Reshaping a nanobody against a cytochrome C biogenesis protein

Our target is a cytochrome C biogenesis protein from Betaproteobacteria, or possibly one domain of it: MLIVYTTVGDEAAAKRLAETVIRAQLAACAQISRIESLYLWAGDMQQTPEWRIAFKTTEACYDAITTVLKADHPYELPQIIAVPVCAAHPEYALWVDSKSIAPTKQGAAHRA

Our starting binder is this nanobody: EVQLVESGGGLVQAGGSLRLSCVASGIKFSPKVGAWYRQPPGNERDWVATIIGDLTNYADSVKGRFTVSRDNAKNTLYLQMNSLEPEDTATYYCWDPKAFIWGQGTLVTVSS

Structure prediction before any mutation:
């Protein structure tokens, strides 16, 4: 089980990316939270409001999720990171697995 | 104005084939991500297929019989349906991450 994070600068974009991944059957759920990001830029401390999305998914879906997130991400260098889940309630983990369906290359899926 | 228009449905005998089309107007369509859903009579809308660039995934009930594809030059999403069965009878809907509405759908009726 894997948690994939990404961050965007506006709430509408967060909701669109979240819905895209869920409707593509790549994650069981997407949790959106408002965050403050602090970082140095050109020597100055920045404090920037952002929206973080946490996808509950599987290792097999990571590359496909990355492809979906990169398609229209507003950042040139988007944050897309994954954290392994070391322990999870068994029924929750089964639910995440059942909702996270890894795609394959189209030719492979249609070979008889 | 944003519209999704599904077409290509109809009445077909079991074992037959149909190709569904979906065209978006009034919005920039995602060039990589699309999905098909279907709603059998009296039932909920169910996921059928997803395309993500060169990657595809299918519901178990249609795997090997249905093929999702995209023509970027026409900005059109397709669903090729082969070896149709009466259980495939449903209204078929396309989905695109840039459109937050459903179209009217296209009815497919498979007779025995």
């Amino acid at each position: 089980m894997l948690i994939v994070y990404t961050t965007v600068g506006d709430e509408a974009a967060a909701k669109r990316l979240a819905e895209t991944v869920i409707r593509a059957q790549l994650a069981a759920c997407a949790q959106i939270s408002r965050i403050e990001s602090l970082y140095l830029w050109a020597g100055d401390m920045q404090q920037t409001p952002e929206w973080r999305i946490a996808f509950k998914t599987t290792e097999a879906c990571y590359d496909a999720i990355t492809t979906v997130l990169k398609a229209d991400h507003p950042y040139e260098l988007p944050q897309i990171i994954a954290v392994p889940v070391c322990a999870a309630h068994p029924e929750y983990a089964l639910w995440v697995d059942s909702k996270s369906i890894a795609p394959t290359k189209q030719g492979a899926a249609h070979r008889a | 104005e944003v519209q999704l228009v599904e077409s290509g449905g109809g009445l077909v005998q079991a074992g037959g084939s149909l190709r569904l089309s979906c065209v978006a107007s009034g919005i920039k369509f995602s060039p990589k991500v699309g999905a098909w859903y279907r709603q059998p009579p009296g039932n909920e809308r169910d996921w059928v297929a997803t395309i993500i660039g060169d990657l595809t995934n299918y519901a178990d009930s249609v795997k090997g019989r249905f093929t999702v594809s995209r023509d970027n030059a026409k900005n059109t999403l397709y669903l090729q349906m082969n070896s149709l069965e009466p259980e495939d009878t449903a209204t078929y809907y396309c989905w695109d991450p840039k459109a937050f509405i459903w179209g009217q759908g296209t009815l497919v009726t498979v007779s025995s």

The site has a helical part, including target residues R16, E19, T20, R23 and A24 and a second stretch from D63 to D72. Beside it lie loops carrying Q25, L26 and I101 through Q106. Numbering runs sequentially along each chain, with no antibody scheme. Every structure and binding outcome here is computed rather than measured. We compare each mutant with the parent, meaning the best design so far, and swaps are always in the binder.

We begin in CDR2 with T50Q, which seems, in the prediction, to hurt binding badly. The parent's threonine rests against target A24, while the mutant has no reliable placement on the target. Glutamine is probably too long for this close approach.

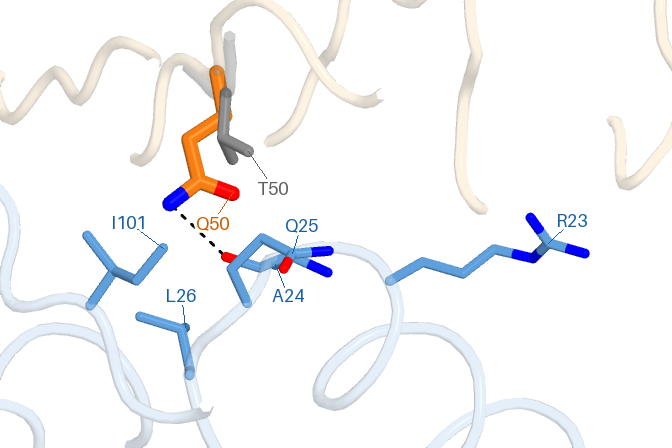
T50Q near target A24 and Q25, with the old side chain in gray, the new one in orange and target residues in blue. Throughout, dashed lines are the polar contacts of just the one model drawn; the text counts only contacts that most of the models share.

With T56Q, also in CDR2, predicted affinity is similar to the parent's. Either residue makes a backbone-to-backbone hydrogen bond with target T104 and lies against Q106. A bond between main chains can survive a new side chain, which likely explains the tolerance. We keep the parent.

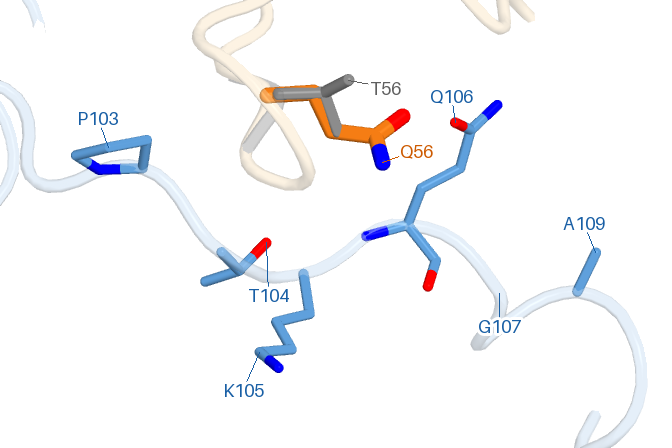
T56Q beside target T104 and Q106.

For modelled binding, the neighboring swap N57F is strongly detrimental. Asparagine hydrogen-bonds to the backbone of target I101 and A102 and touches I101 and P103. A phenyl ring cannot supply those bonds, a plausible reason why no dependable complex emerges.

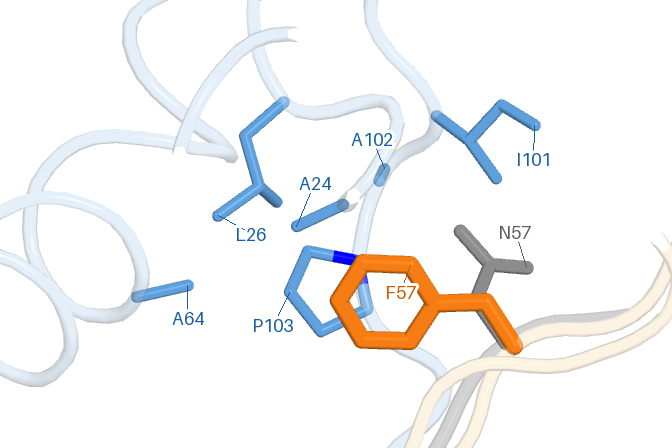
N57F with target I101, A102 and P103.

Applied to the parent, I52L+F100D is predicted to disfavor binding. In CDR2, leucine keeps the isoleucine's contacts with target T67 and V68 but trades L26 for A64, and binder V33 loses target V68. In CDR3, a ring lying on target R16 and E19 becomes a negative charge close to E19. Repulsion is a reasonable suspect, though we cannot separate the swaps.

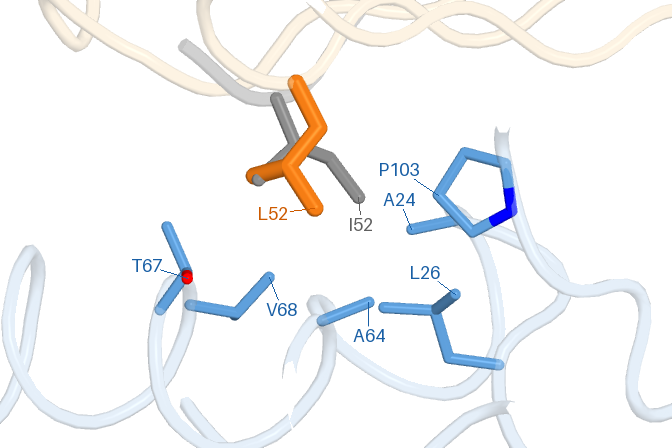
I52L among target L26, A64, T67 and V68.

Compared with the parent, the CDR2 mutant Y58F shows essentially no change in predicted affinity. Tyrosine only grazes target Q106 and H110, and phenylalanine only Q106, so the hydroxyl appears to matter little. Binder D54 loses its backbone bond to Q106 at no evident cost. The parent stays.

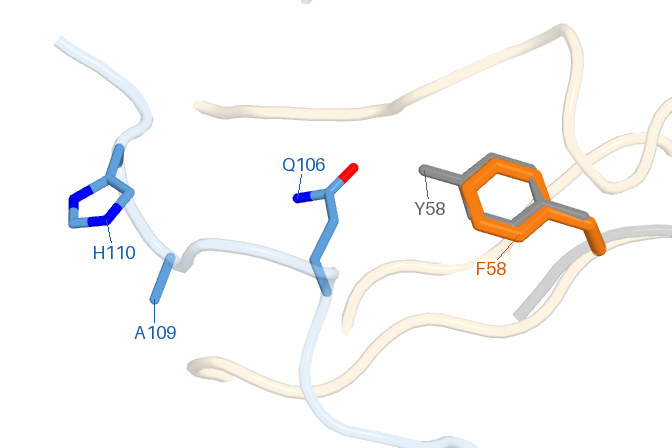
Y58F near target Q106 and H110.

Back at position 50, T50E seems to hurt modelled binding severely. The threonine's contact with target A24 gives way to no trustworthy pose at all. Since neutral glutamine fares likewise, length is a simpler explanation than charge.

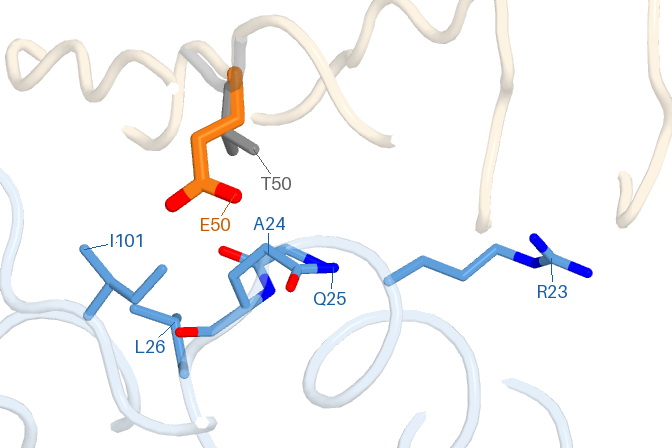
T50E, laid onto the parent's pose, near target A24 and Q25.

For N57Y, predicted affinity is lower. Tyrosine still touches target I101 and P103, adds A24 and L26, and hydrogen-bonds to the backbone of A24. But the asparagine's bonds to I101 and A102 disappear, binder L55 leaves target T104, and binder D54 and V68 lose their bonds to Q106. The ring appears to fit at the expense of the grip on this loop.

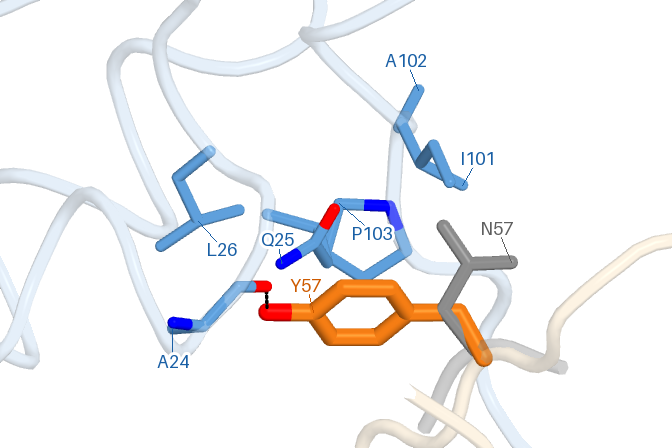
N57Y with target A24, L26, I101 and P103.

In the calculation, the CDR2 pair L55N+T56I is detrimental to binding. Leucine covers target P103, T104 and K105, and asparagine gives up K105. Position 56 keeps its backbone bond to T104 but shifts from Q106 to G107. The binder's framework also suffers, with V68 losing target Q106 and W102 losing R23. Reduced nonpolar cover at 55 may contribute, but neither swap is tested alone.

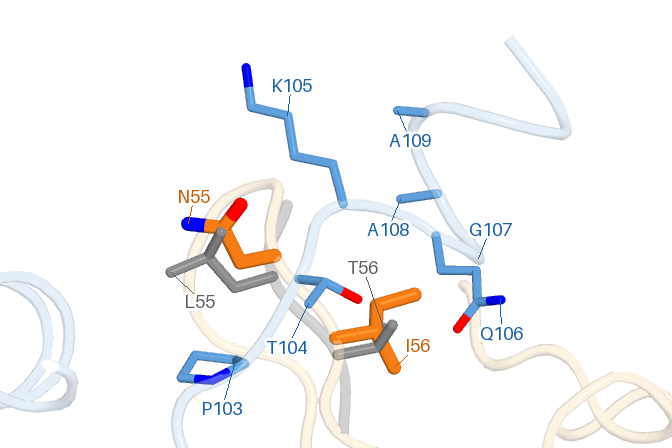
L55N+T56I along target P103 through G107.

On the same parent, F100Y is predicted to be binding-neutral. The ring stays on target R16 and E19, and its hydroxyl adds a hydrogen bond to E19, while binder D54 loses its bond to Q106. An extra hydrogen bond need not pay, since water is a competing partner. We leave this swap behind.

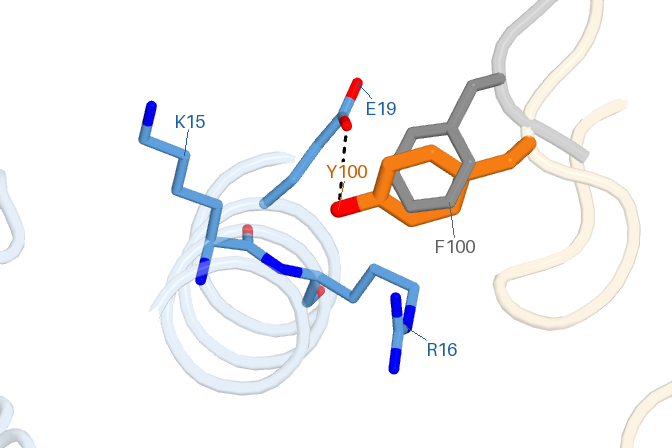
F100Y beside target R16 and E19.

Relative to the parent, I52W+N57G shows a large loss of predicted affinity. No convincing pose remains. Tryptophan may crowd the spot where isoleucine meets target L26, T67 and V68, and glycine removes the amide that bonds to the target loop. Either could be responsible.

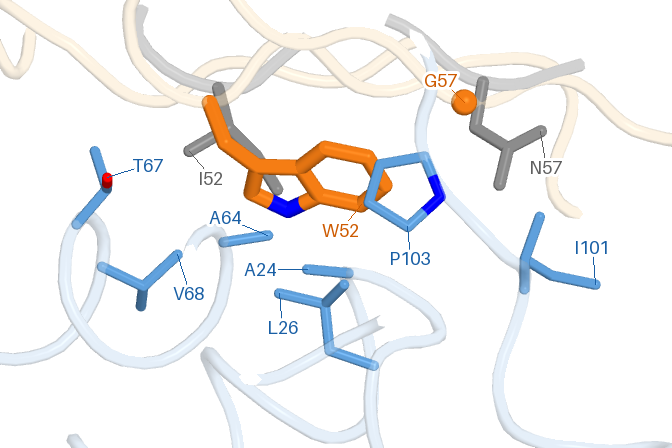
I52W+N57G with target L26, T67, V68, I101 and P103.

In CDR1, V33H seems to hurt computed binding greatly. Valine sits against target V68, whereas the histidine mutant cannot be placed with confidence. A larger, polar ring is probably a poor match for that nonpolar contact.

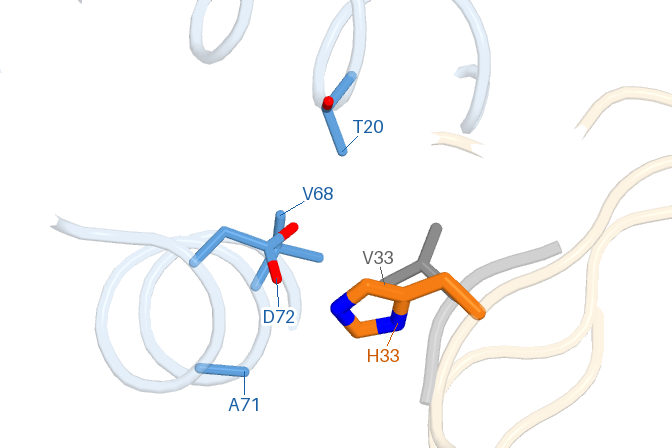
V33H near target T20 and V68.

With D54W+W95D, expected affinity is far lower. In the parent, D54 of CDR2 pairs its backbone with target Q106, and W95 of CDR3 spreads over E19, T20 and R23. The mutant finds no settled pose. Replacing that broad ring with an acid near E19 looks costly, but the new bulk at 54 may matter too.

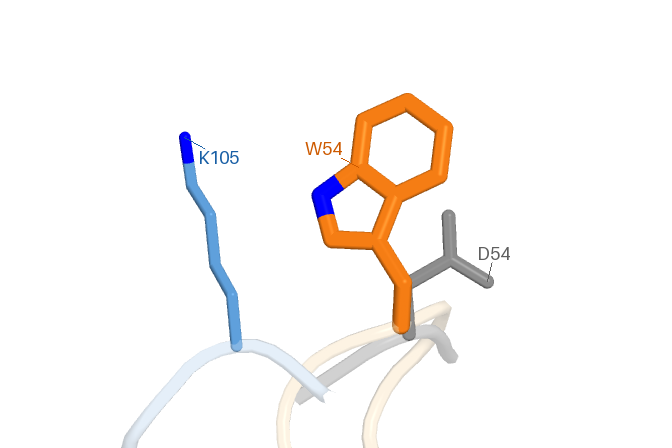
D54W beside target K105.

For predicted binding, N57K+F100L is highly detrimental. Again there is no reliable complex to inspect. Lysine lacks the short amide that reaches the backbone of target I101 and A102, and leucine replaces the ring on R16 and E19. The earlier single swaps make 57 the likelier culprit, without proving it.

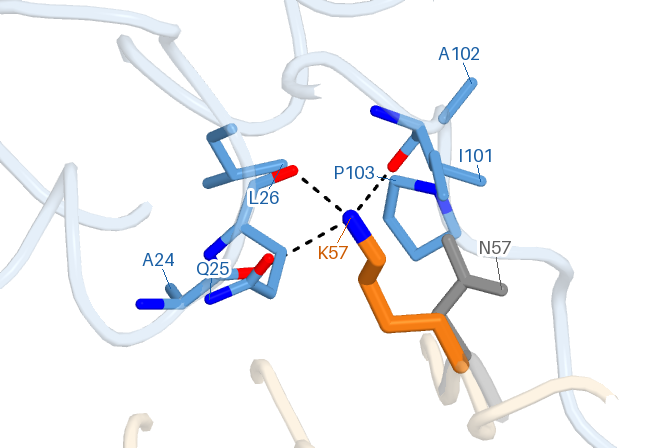
N57K near target I101, A102 and P103.

Applied to the parent, the CDR1 swap K32I favors binding in the model. Lysine has no persistent contact with the target, while isoleucine settles against A71. A compact hydrophobic side chain plausibly suits this nonpolar helix surface better than a flexible, charged one. This mutant becomes the parent.

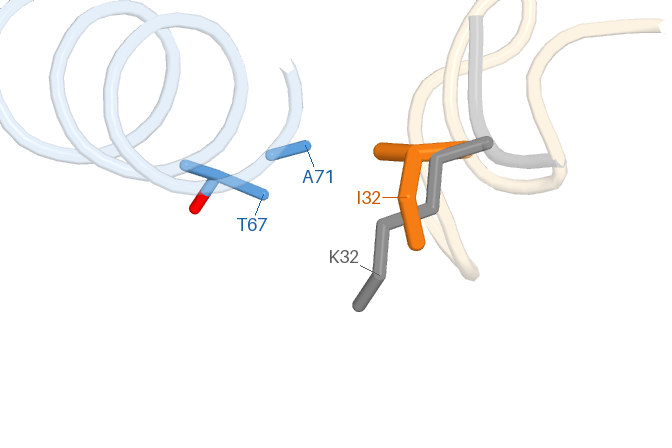
K32I beside target T67 and A71.

Against that new parent, S30W+F100A shows no real change in predicted affinity. In CDR1, serine only brushes target D72, and tryptophan finds no lasting partner. Alanine at 100 gives up the contacts with R16 and E19. That ring thus looks dispensable here, unless the two swaps offset each other. We keep neither.

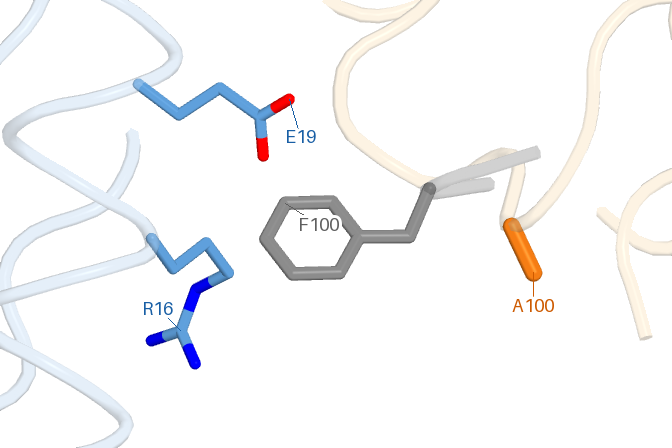
F100A near target R16 and E19.

The CDR2 pair I52T+L55M seems to help predicted binding. The smaller threonine leaves target L26 and V68, keeps T67 and picks up A64. Methionine keeps T104 but trades P103 and K105 for D63 and A64. Binder T50 and N57 gain hydrogen bonds to the backbone of target A24, and D54 meets K105, though Y58 loses a bond it makes to Q106 in this parent. Perhaps less bulk and a flexible neighbor let CDR2 seat better, but the credit belongs to the pair. Both swaps join the parent.

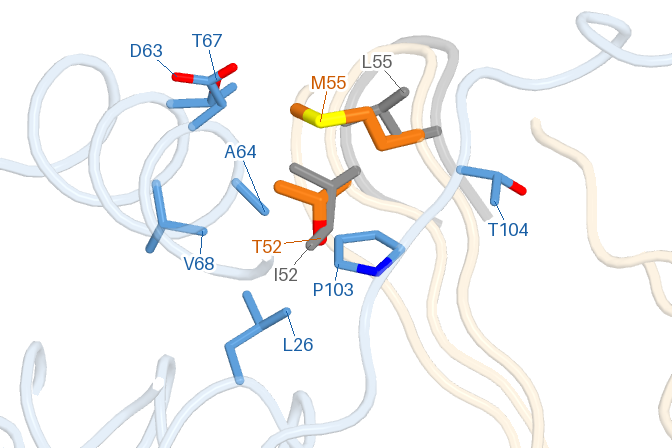
I52T+L55M with target D63, A64, T67 and T104.

With P97S in CDR3, predicted affinity is higher than the parent's. Proline presses on target T20, while serine only skims R16, T20 and D72. Elsewhere, binder V33 gains target A24, M55 gains T67 and F100 gains E19, while T50 loses its bond to A24 and T52 its contact with A64. Serine's own contacts do not explain the gain; removing proline's constraint may let the loop adjust. We carry it forward.

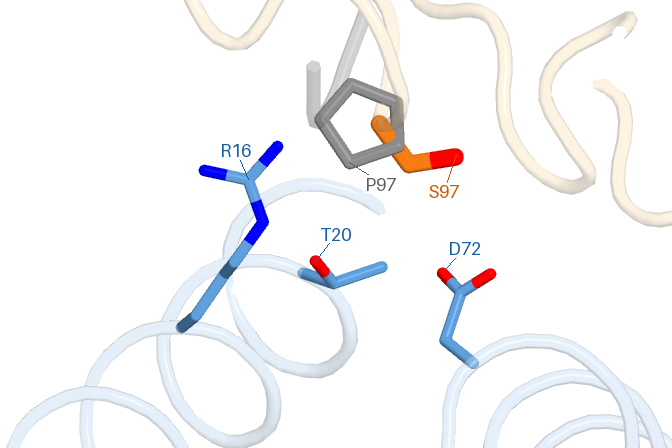
P97S among target R16, T20 and D72.

The best design overall is therefore K32I+I52T+L55M+P97S, with a confidently modelled interface and far better predicted binding than the start: EVQLVESGGGLVQAGGSLRLSCVASGIKFSPIVGAWYRQPPGNERDWVATITGDMTNYADSVKGRFTVSRDNAKNTLYLQMNSLEPEDTATYYCWDSKAFIWGQGTLVTVSS

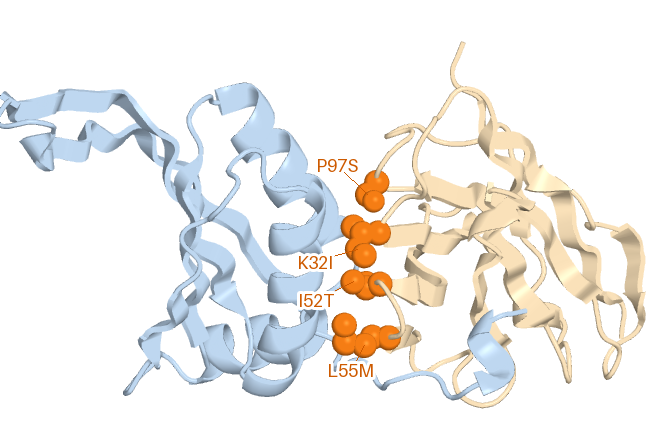
The final complex, with the target in pale blue, the binder in pale orange and the side chains that differ from the start as orange spheres.

So what does this target want? On its helices, the predictions favor compact side chains: binder I32 against target T67, V68 and A71, V33 against T20 and A24, and T50 against A24. They favor T52 together with M55, which bridges the helix at A64 and T67 and the loop at P103 to K105, and serine over proline at 97.

Along that target loop, the models favor a short amide at binder position 57, which ends up bonding to the backbone of target I101 and A24. Binder positions 54 and 56 pair their main chains with target Q106 and T104. Binder aromatics complete the interface, with W95, W102 and Y37 at target R23 and W47 on Q25 and I101, although none is tested alone. Positions 56, 58 and 100 tolerate some change.

The predictions argue against long side chains at 50, histidine at 33 and replacing N57. More tentatively, since the evidence comes from paired swaps, they disfavor great bulk at 52 and acids facing target E19.